Student: The target is DNA repair protein RecO from Brachyspira pilosicoli: MAVFYIRELLLYFAKDFDERYFILMDKTLYSLEENEKQNQDNLKYYINILLRAFEIKLLYIAGLSPLLDNCVLCERENANYYSINEGGLICNNCKINIKDATELDYNDIVFMKIIKHSSMLDIVKNNDIIKFYNNSISTIRDILQKSIYNHIHRELKSLKVLEEILFTDNNL

The starting minibinder is: GFPKKYREALEEAYEKAKELLAGPATLKTYRETIKVLRAAFRVEYDAVKENPKNKEKAQELVDEIMDVAYPIFLKTGQ

Modelled complex:
């Protein structure tokens, strides 16, 4: 099911031919194959993490990469609110003027940085990344999927089915 | 329309995917299904690269397999 979700997302993002989208999809699908060999006991957890990595890298190709270092409005360090509309972290001062700011904890920001900057195969081989599953995966999923919706303005047929499959166990 | 070489390759791949999905839900079947679909999506990419109008016909083939696959995914949790 994950494979069809990846394809459906790519369909809506790749309106013009751009080989970067295909390369990302191909690498993601290859990584799903390798995940079966590497992470049999945690297969669904890694599939979920790889989907978040696909989503954030998809946003990068589209020119909508989440900005995760300093406040995107004033460049102050230690920003810990995320604004989907501004595409990045917002400090406590700038948050006053931002309606869609969501507070992130340290682990949320670390996890988001890891999936942004790591290759798909490095994620598969990362034995420690699963620690973020219980604490951060739902928050980051919601941010990424809302960011995608704001870009494509479409409900994904495959996402409804995938959520029923993966998230029946999401409180593990 | 849609060139025969792309249509036949996609149809063959999606028929194999249906066969795998109808069979045992094992790790081997999971990996083999991903391989088959990855190959099919390369064929689709090549077809759209050659002529963007092929995108609609390729989507029709995917919609057919998804109509078969959705009930299986819900029942098996694949």
């Amino acid at each position: 099911m994950a494979v069809f979700y990846i394809r459906e997302l790519l369909l809506y993002f790749a309106k013009d031919f751009d080989e970067r989208y295909f390369i990302l999809m191909d690498k993601t699908l290859y990584s799903l194959e390798e995940n079966e060999k590497q992470n049999q006991d945690n297969l669904k957890y890694y599939i979920n993490i790889l989907l978040r990595a696909f989503e954030i890298k998809l946003l990068y190709i589209a020119g909508l990469s989440p900005l995760l270092d300093n406040c995107v409005l004033c460049e102050r360090e230690n920003a810990n609110y995320y604004s989907i509309n501004e595409g990045g972290l917002i400090c406590n001062n700038c948050k006053i003027n931002i309606k869609d700011a969501t507070e992130l904890d340290y682990n949320d920001i670390v996890f988001m940085k890891i999936i942004k900057h790591s290759s798909m195969l490095d994620i598969v081989k990362n034995n420690d990344i699963i620690k973020f599953y219980n604490n951060s995966i739902s928050t980051i999923r919601d941010i990424l999927q809302k960011s995608i919706y704001n870009h494509i303005h479409r409900e994904l047929k495959s996402l409804k089915v995938l959520e029923e499959i993966l998230f029946t166990d999401n409180n593990l | 329309g849609f060139p025969k070489k792309y249509r036949e390759a996609l149809e063959e791949a999606y028929e194999k995917a249906k066969e795998l999905l109808a069979g045992p839900a094992t790790l081997k079947t999971y990996r083999e299904t991903i391989k088959v679909l990855r190959a099919a999506f390369r064929v689709e990419y090549d077809a759209v690269k050659e002529n963007p109008k092929n995108k609609e016909k390729a989507q029709e083939l995917v919609d057919e397999i998804m109509d078969v696959a959705y009930p299986i995914f819900l029942k098996t949790g694949q």

Tutor: All structures here are computer models, and every effect on binding is predicted from them rather than measured.

Student: What does R42L+Y45F+Y70D do to the binder?

Tutor: It is expected to reduce affinity. Originally, binder Arg42 forms a salt bridge with RecO Asp26, Tyr45 lies against RecO Phe17 and Phe22, and Tyr70 meets RecO Met1, Ser158 and Val161. The variant has no reliable placement, but a charge at the largely nonpolar Tyr70 site may be costly.

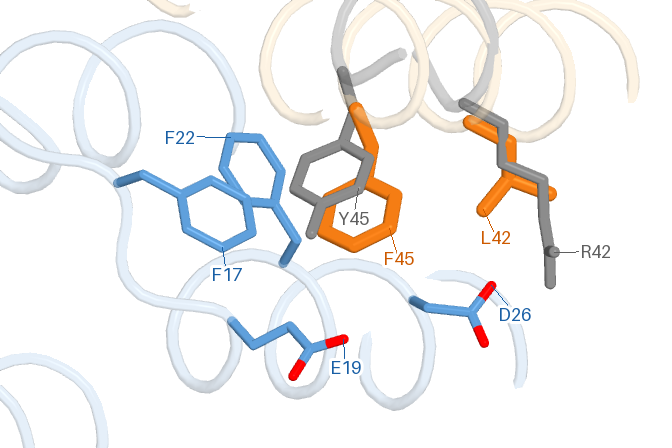
Y45F and R42L near RecO Phe17, Glu19, Phe22 and Asp26, with old side chains gray, new ones orange and target residues blue. Only one of the repeated predictions is pictured each time, with dashes for its possible hydrogen bonds; the discussion ignores those that don't recur across predictions.

Student: What about R38Q+F41V+E44K?

Tutor: Predicted binding is much weaker, with no dependable pose. In the reference, the best design so far, binder Arg38 pairs with RecO Asp26 and Glu33, Glu44 pairs with RecO Arg7, and Phe41 covers a mostly hydrophobic patch. Neutralizing one charge, reversing another and shrinking the ring could each contribute.

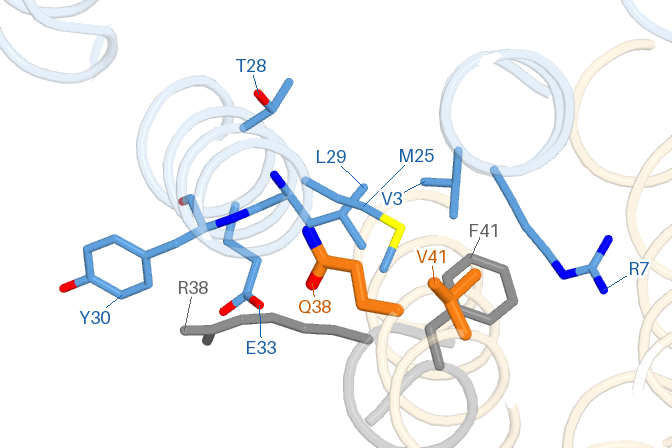
F41V and R38Q, overlaid on the earlier pose, near RecO Val3, Arg7, Met25, Leu29 and Glu33.

Student: And R42A+K55A?

Tutor: This is predicted to be tolerated, so the starting design remains the reference. Binder Ala42 still touches RecO Phe22 but loses the Asp26 salt bridge, and Ala55 gives up a hydrogen bond to the backbone of RecO Leu11. Both polar links appear dispensable.

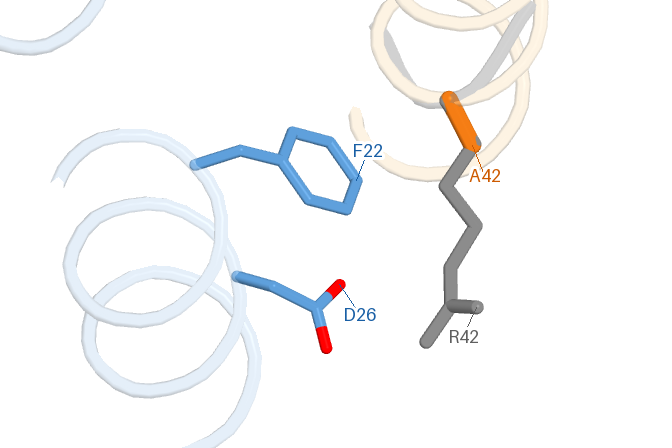
R42A beside RecO Phe22 and Asp26.

Student: How does Y30L+K49I fare?

Tutor: The pair is predicted to be damaging. Binder Tyr30 normally rests against RecO Glu36, Leu43 and Ile47, and Lys49 against RecO Phe17. Leucine may fill the tyrosine's space poorly, though the new contacts are uncertain.

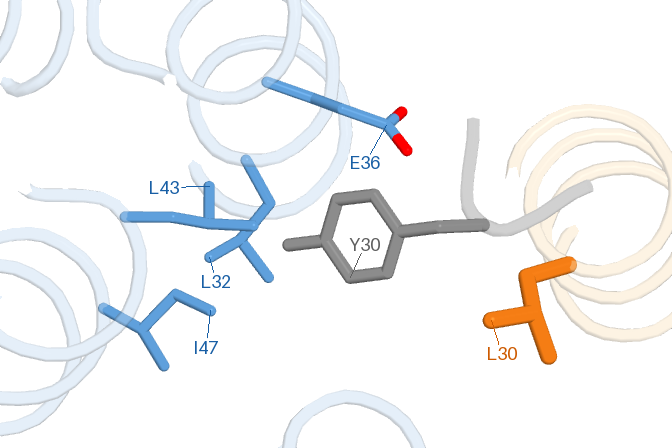
Y30L among RecO Leu32, Glu36, Leu43 and Ile47.

Student: What happens with F41Q+L74H?

Tutor: Predicted binding is weaker. Binder Phe41 contacts RecO Val3, Phe4, Arg7, Met25 and Leu29, while Leu74 contacts RecO Val161 and Glu164. Both replacements add polarity, but without a trustworthy pose the cause stays open.

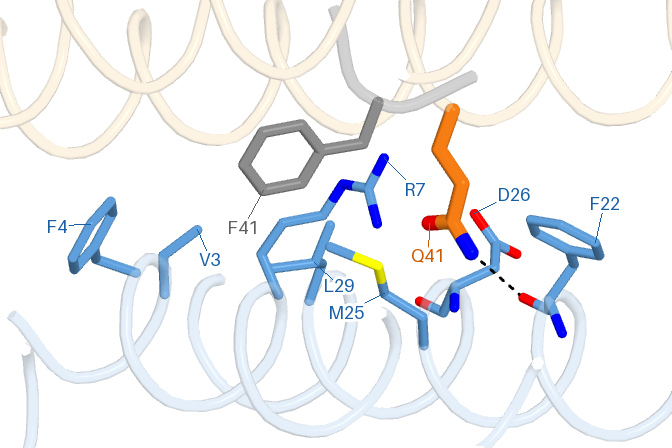
F41Q near RecO Val3, Phe4, Arg7, Met25 and Leu29.

Student: And Y30I+V62A?

Tutor: These are expected to reduce affinity, and the binder finds no settled position. Its Tyr30 ring is removed again, and alanine shortens Val62, which lies against RecO Phe4 and Arg7. Lost packing at either site is plausible.

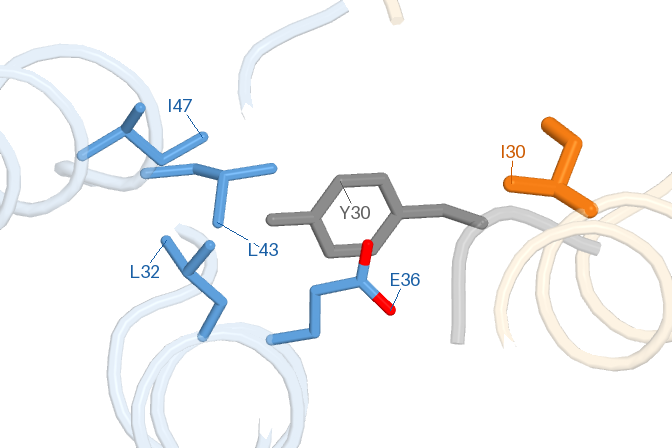
Y30I among RecO Leu32, Glu36, Leu43 and Ile47.

Student: What does L27F+L37K+L74A do?

Tutor: It is predicted to be damaging, with an unresolved pose. In the reference, binder Leu27 touches RecO Glu36 and Gln40, Leu37 touches RecO Val3 and Phe4, and Leu74 reaches RecO Val161. Lysine against the greasy Val3 and Phe4 is one suspect, since burying a charge is costly.

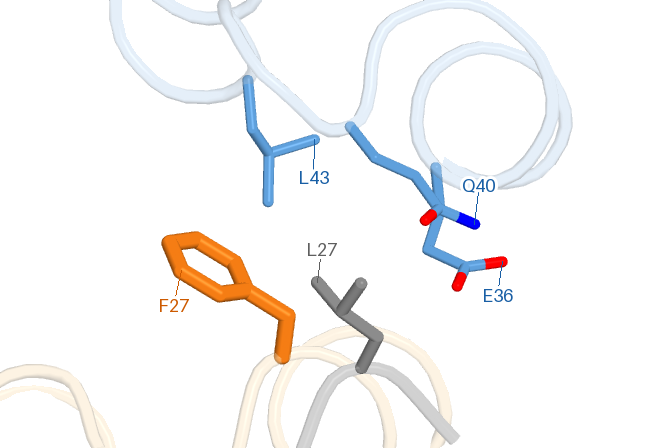
L27F, superimposed on the earlier pose, near RecO Glu36, Gln40 and Leu43.

Student: How about F73L+L74K?

Tutor: Predicted binding is essentially unchanged, and the reference stays. Binder Leu73 keeps RecO Met1 but loses Phe4 and Ile165. Lys74 trades contact with RecO Val161 for a salt bridge to Glu164, which may offset the lost packing.

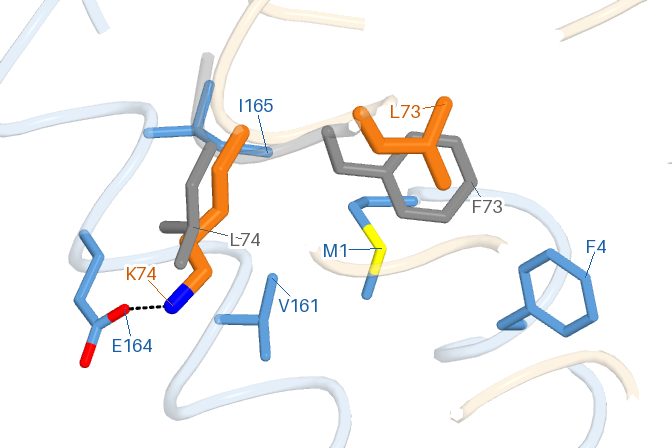
F73L and L74K near RecO Met1, Phe4, Val161, Glu164 and Ile165.

Student: And K35D+R38V?

Tutor: Predicted binding is weaker. No convincing pose emerges, but valine cannot make binder Arg38's salt bridges, and Asp35 puts a negative charge where lysine touched RecO Glu33. This acidic stretch of the target probably prefers positive partners.

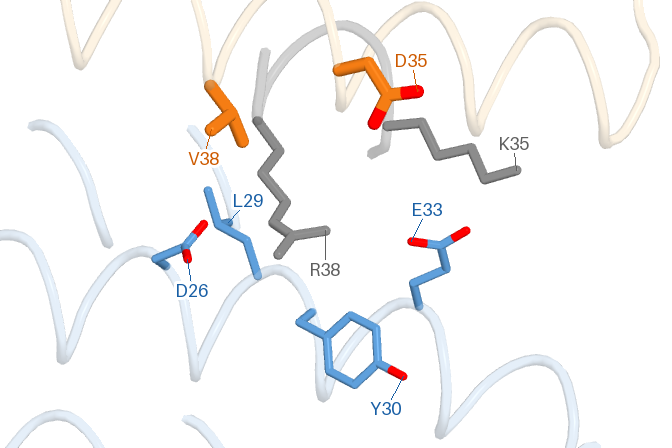
R38V and K35D near RecO Asp26, Leu29, Tyr30 and Glu33.

Student: What about K28Y+E44D?

Tutor: This is expected to enhance affinity greatly, and it becomes the reference. Binder Asp44 keeps the salt bridge to RecO Arg7 with a shorter side chain. Lys28 only grazed RecO Glu36, and Tyr28 makes no lasting contact. Elsewhere, binder Tyr45 gains RecO Glu19, and binder Arg31 no longer sits near the like-charged RecO Lys37. The binder may seat better, but these contacts do not clearly explain so large a gain.

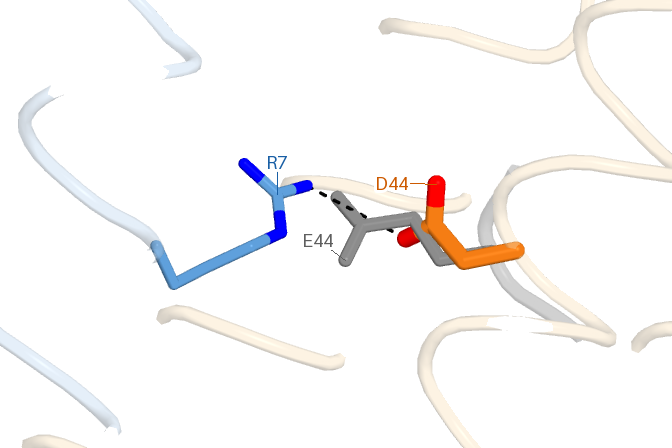
E44D beside RecO Arg7.

Student: From there, what does F41V+D44N+F73A do?

Tutor: It is predicted to be severely damaging. Neutral Asn44 loses the binder's salt bridge to RecO Arg7, although binder Asp63 picks one up. Val41 loses RecO Val3 and Arg7 while gaining Phe22, and Ala73 loses RecO Phe4, as does binder Leu37. The combined loss of packing may be responsible.

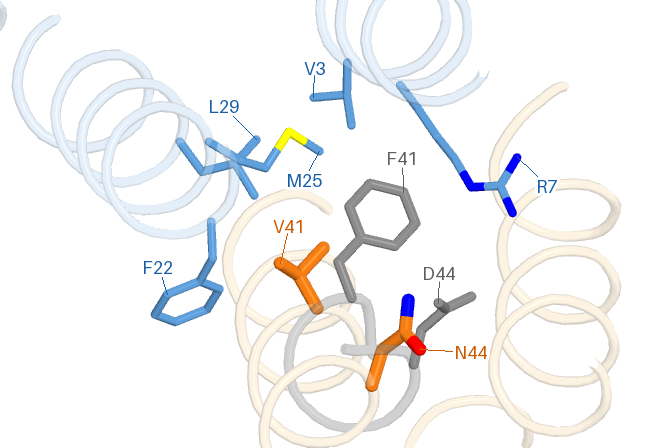
F41V and D44N near RecO Val3, Arg7, Phe22, Met25 and Leu29.

Student: And F41D+Q59H?

Tutor: This is predicted to be tolerated, leaving the reference in place. Binder Asp41 touches only RecO Phe22, and the salt bridges of binder Arg42 and Asp44 disappear. However, His59 makes a backbone hydrogen bond with RecO Arg7, binder Asp63 pairs with that arginine, and binder Met66 gains RecO Val3 and Arg7. These may compensate, so losing Phe41 cannot by itself account for the earlier setbacks.

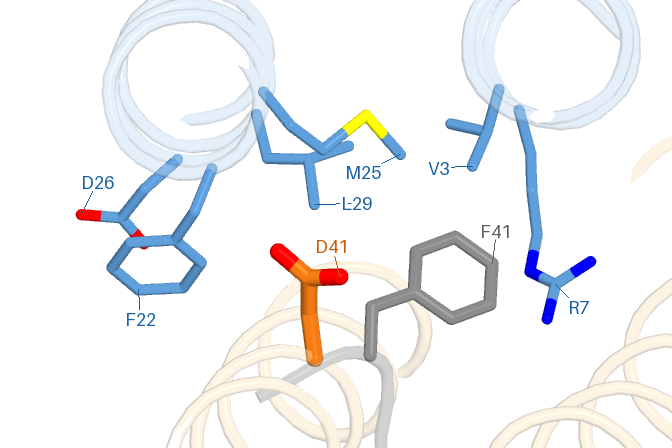
F41D near RecO Val3, Arg7, Phe22, Met25 and Leu29.

Student: How does L37G+D67P+Q78L fare?

Tutor: Predicted binding is far weaker, with no credible placement. Glycine removes binder Leu37's packing against RecO Val3 and Phe4. Asp67 has no stable target contact, but proline could disrupt the binder's third helix there. The terminal Gln78 only brushed RecO Met1 and Ile165, and its replacement cannot be judged separately.

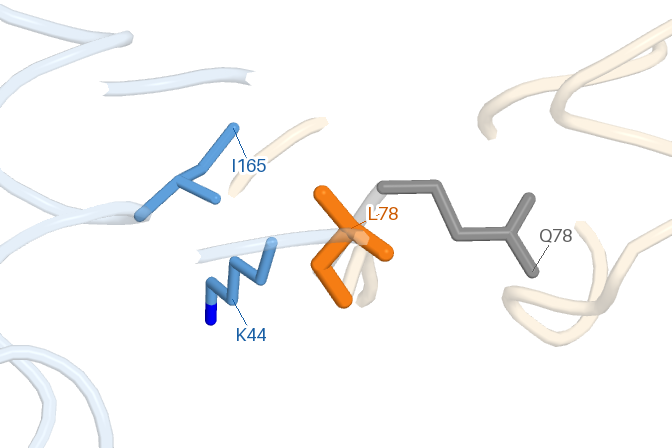
Q78L near RecO Lys44 and Ile165.

Student: What about P71D+F73L+Q78L?

Tutor: This is predicted to be highly advantageous and becomes the reference. Binder Leu78 nestles against RecO Leu43 and Lys44, and its backbone hydrogen-bonds to that of RecO Met1. Leu73 keeps RecO Phe4, while binder Leu74 takes over Met1. Position 71 stays clear of the target, but removing proline may steady the helix. Credit cannot be divided, though Leu78 looks unlikely to have caused the previous loss alone.

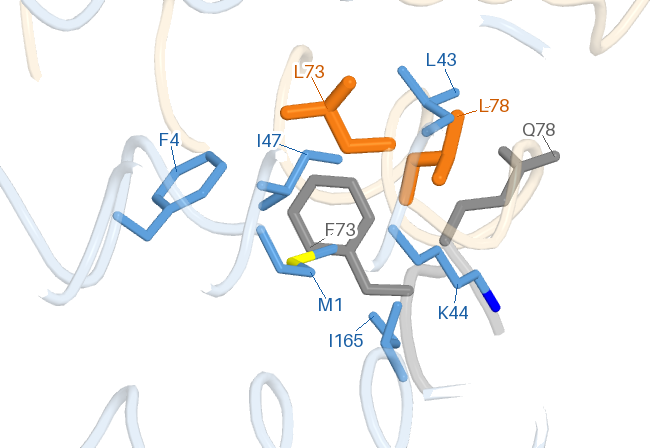
Q78L and F73L near RecO Met1, Phe4, Leu43, Lys44, Ile47 and Ile165.

Student: And M66V+A69D+L73V?

Tutor: It is expected to reduce affinity sharply, and the pose becomes uncertain. Binder Met66 and Leu73 both press on RecO Phe4, which Ala69 just skims. Shorter, branched valines may reach it poorly and weaken the helix, while aspartate brings a charge beside the ring.

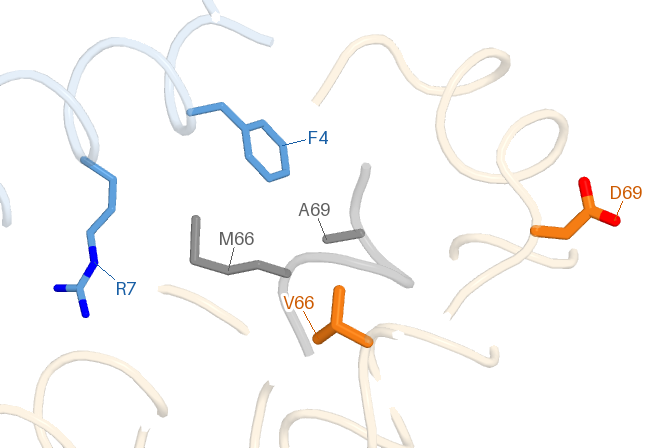
M66V and A69D, overlaid on the earlier pose, near RecO Phe4 and Arg7.

Student: Which design is best overall?

Tutor: The one carrying K28Y+E44D+P71D+F73L+Q78L, with a confidently modelled interface and much stronger predicted binding than the start: GFPKKYREALEEAYEKAKELLAGPATLYTYRETIKVLRAAFRVDYDAVKENPKNKEKAQELVDEIMDVAYDILLKTGL

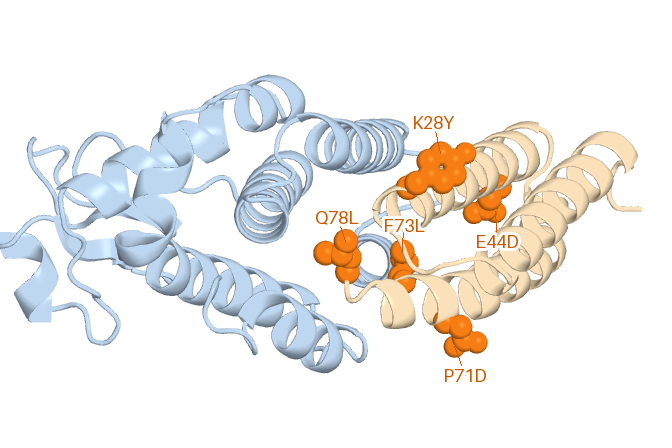
The final complex, with RecO pale blue, the binder pale orange and side chains that differ from the start as orange spheres.

Student: So what does this target want?

Tutor: The predictions favor sizeable hydrophobic side chains around RecO Met1, Val3 and Phe4, supplied by binder Leu37, Met66, Tyr70, Leu73 and Leu74, with Leu78 reaching RecO Leu43 and Lys44. They also favor binder Arg38 facing RecO Asp26 and Glu33, an acidic partner such as Asp44 for RecO Arg7, and keeping binder Tyr30. Binder Phe41 covers RecO Met25 and Leu29, yet seems replaceable when other contacts compensate, and binder Arg42 and Lys55 look optional.

They argue against charge or glycine at binder position 37, acid at 35, 69 or 70, lysine at 44, very small residues at 73 and proline within the third helix. Because every replacement comes in combination, these remain inferences.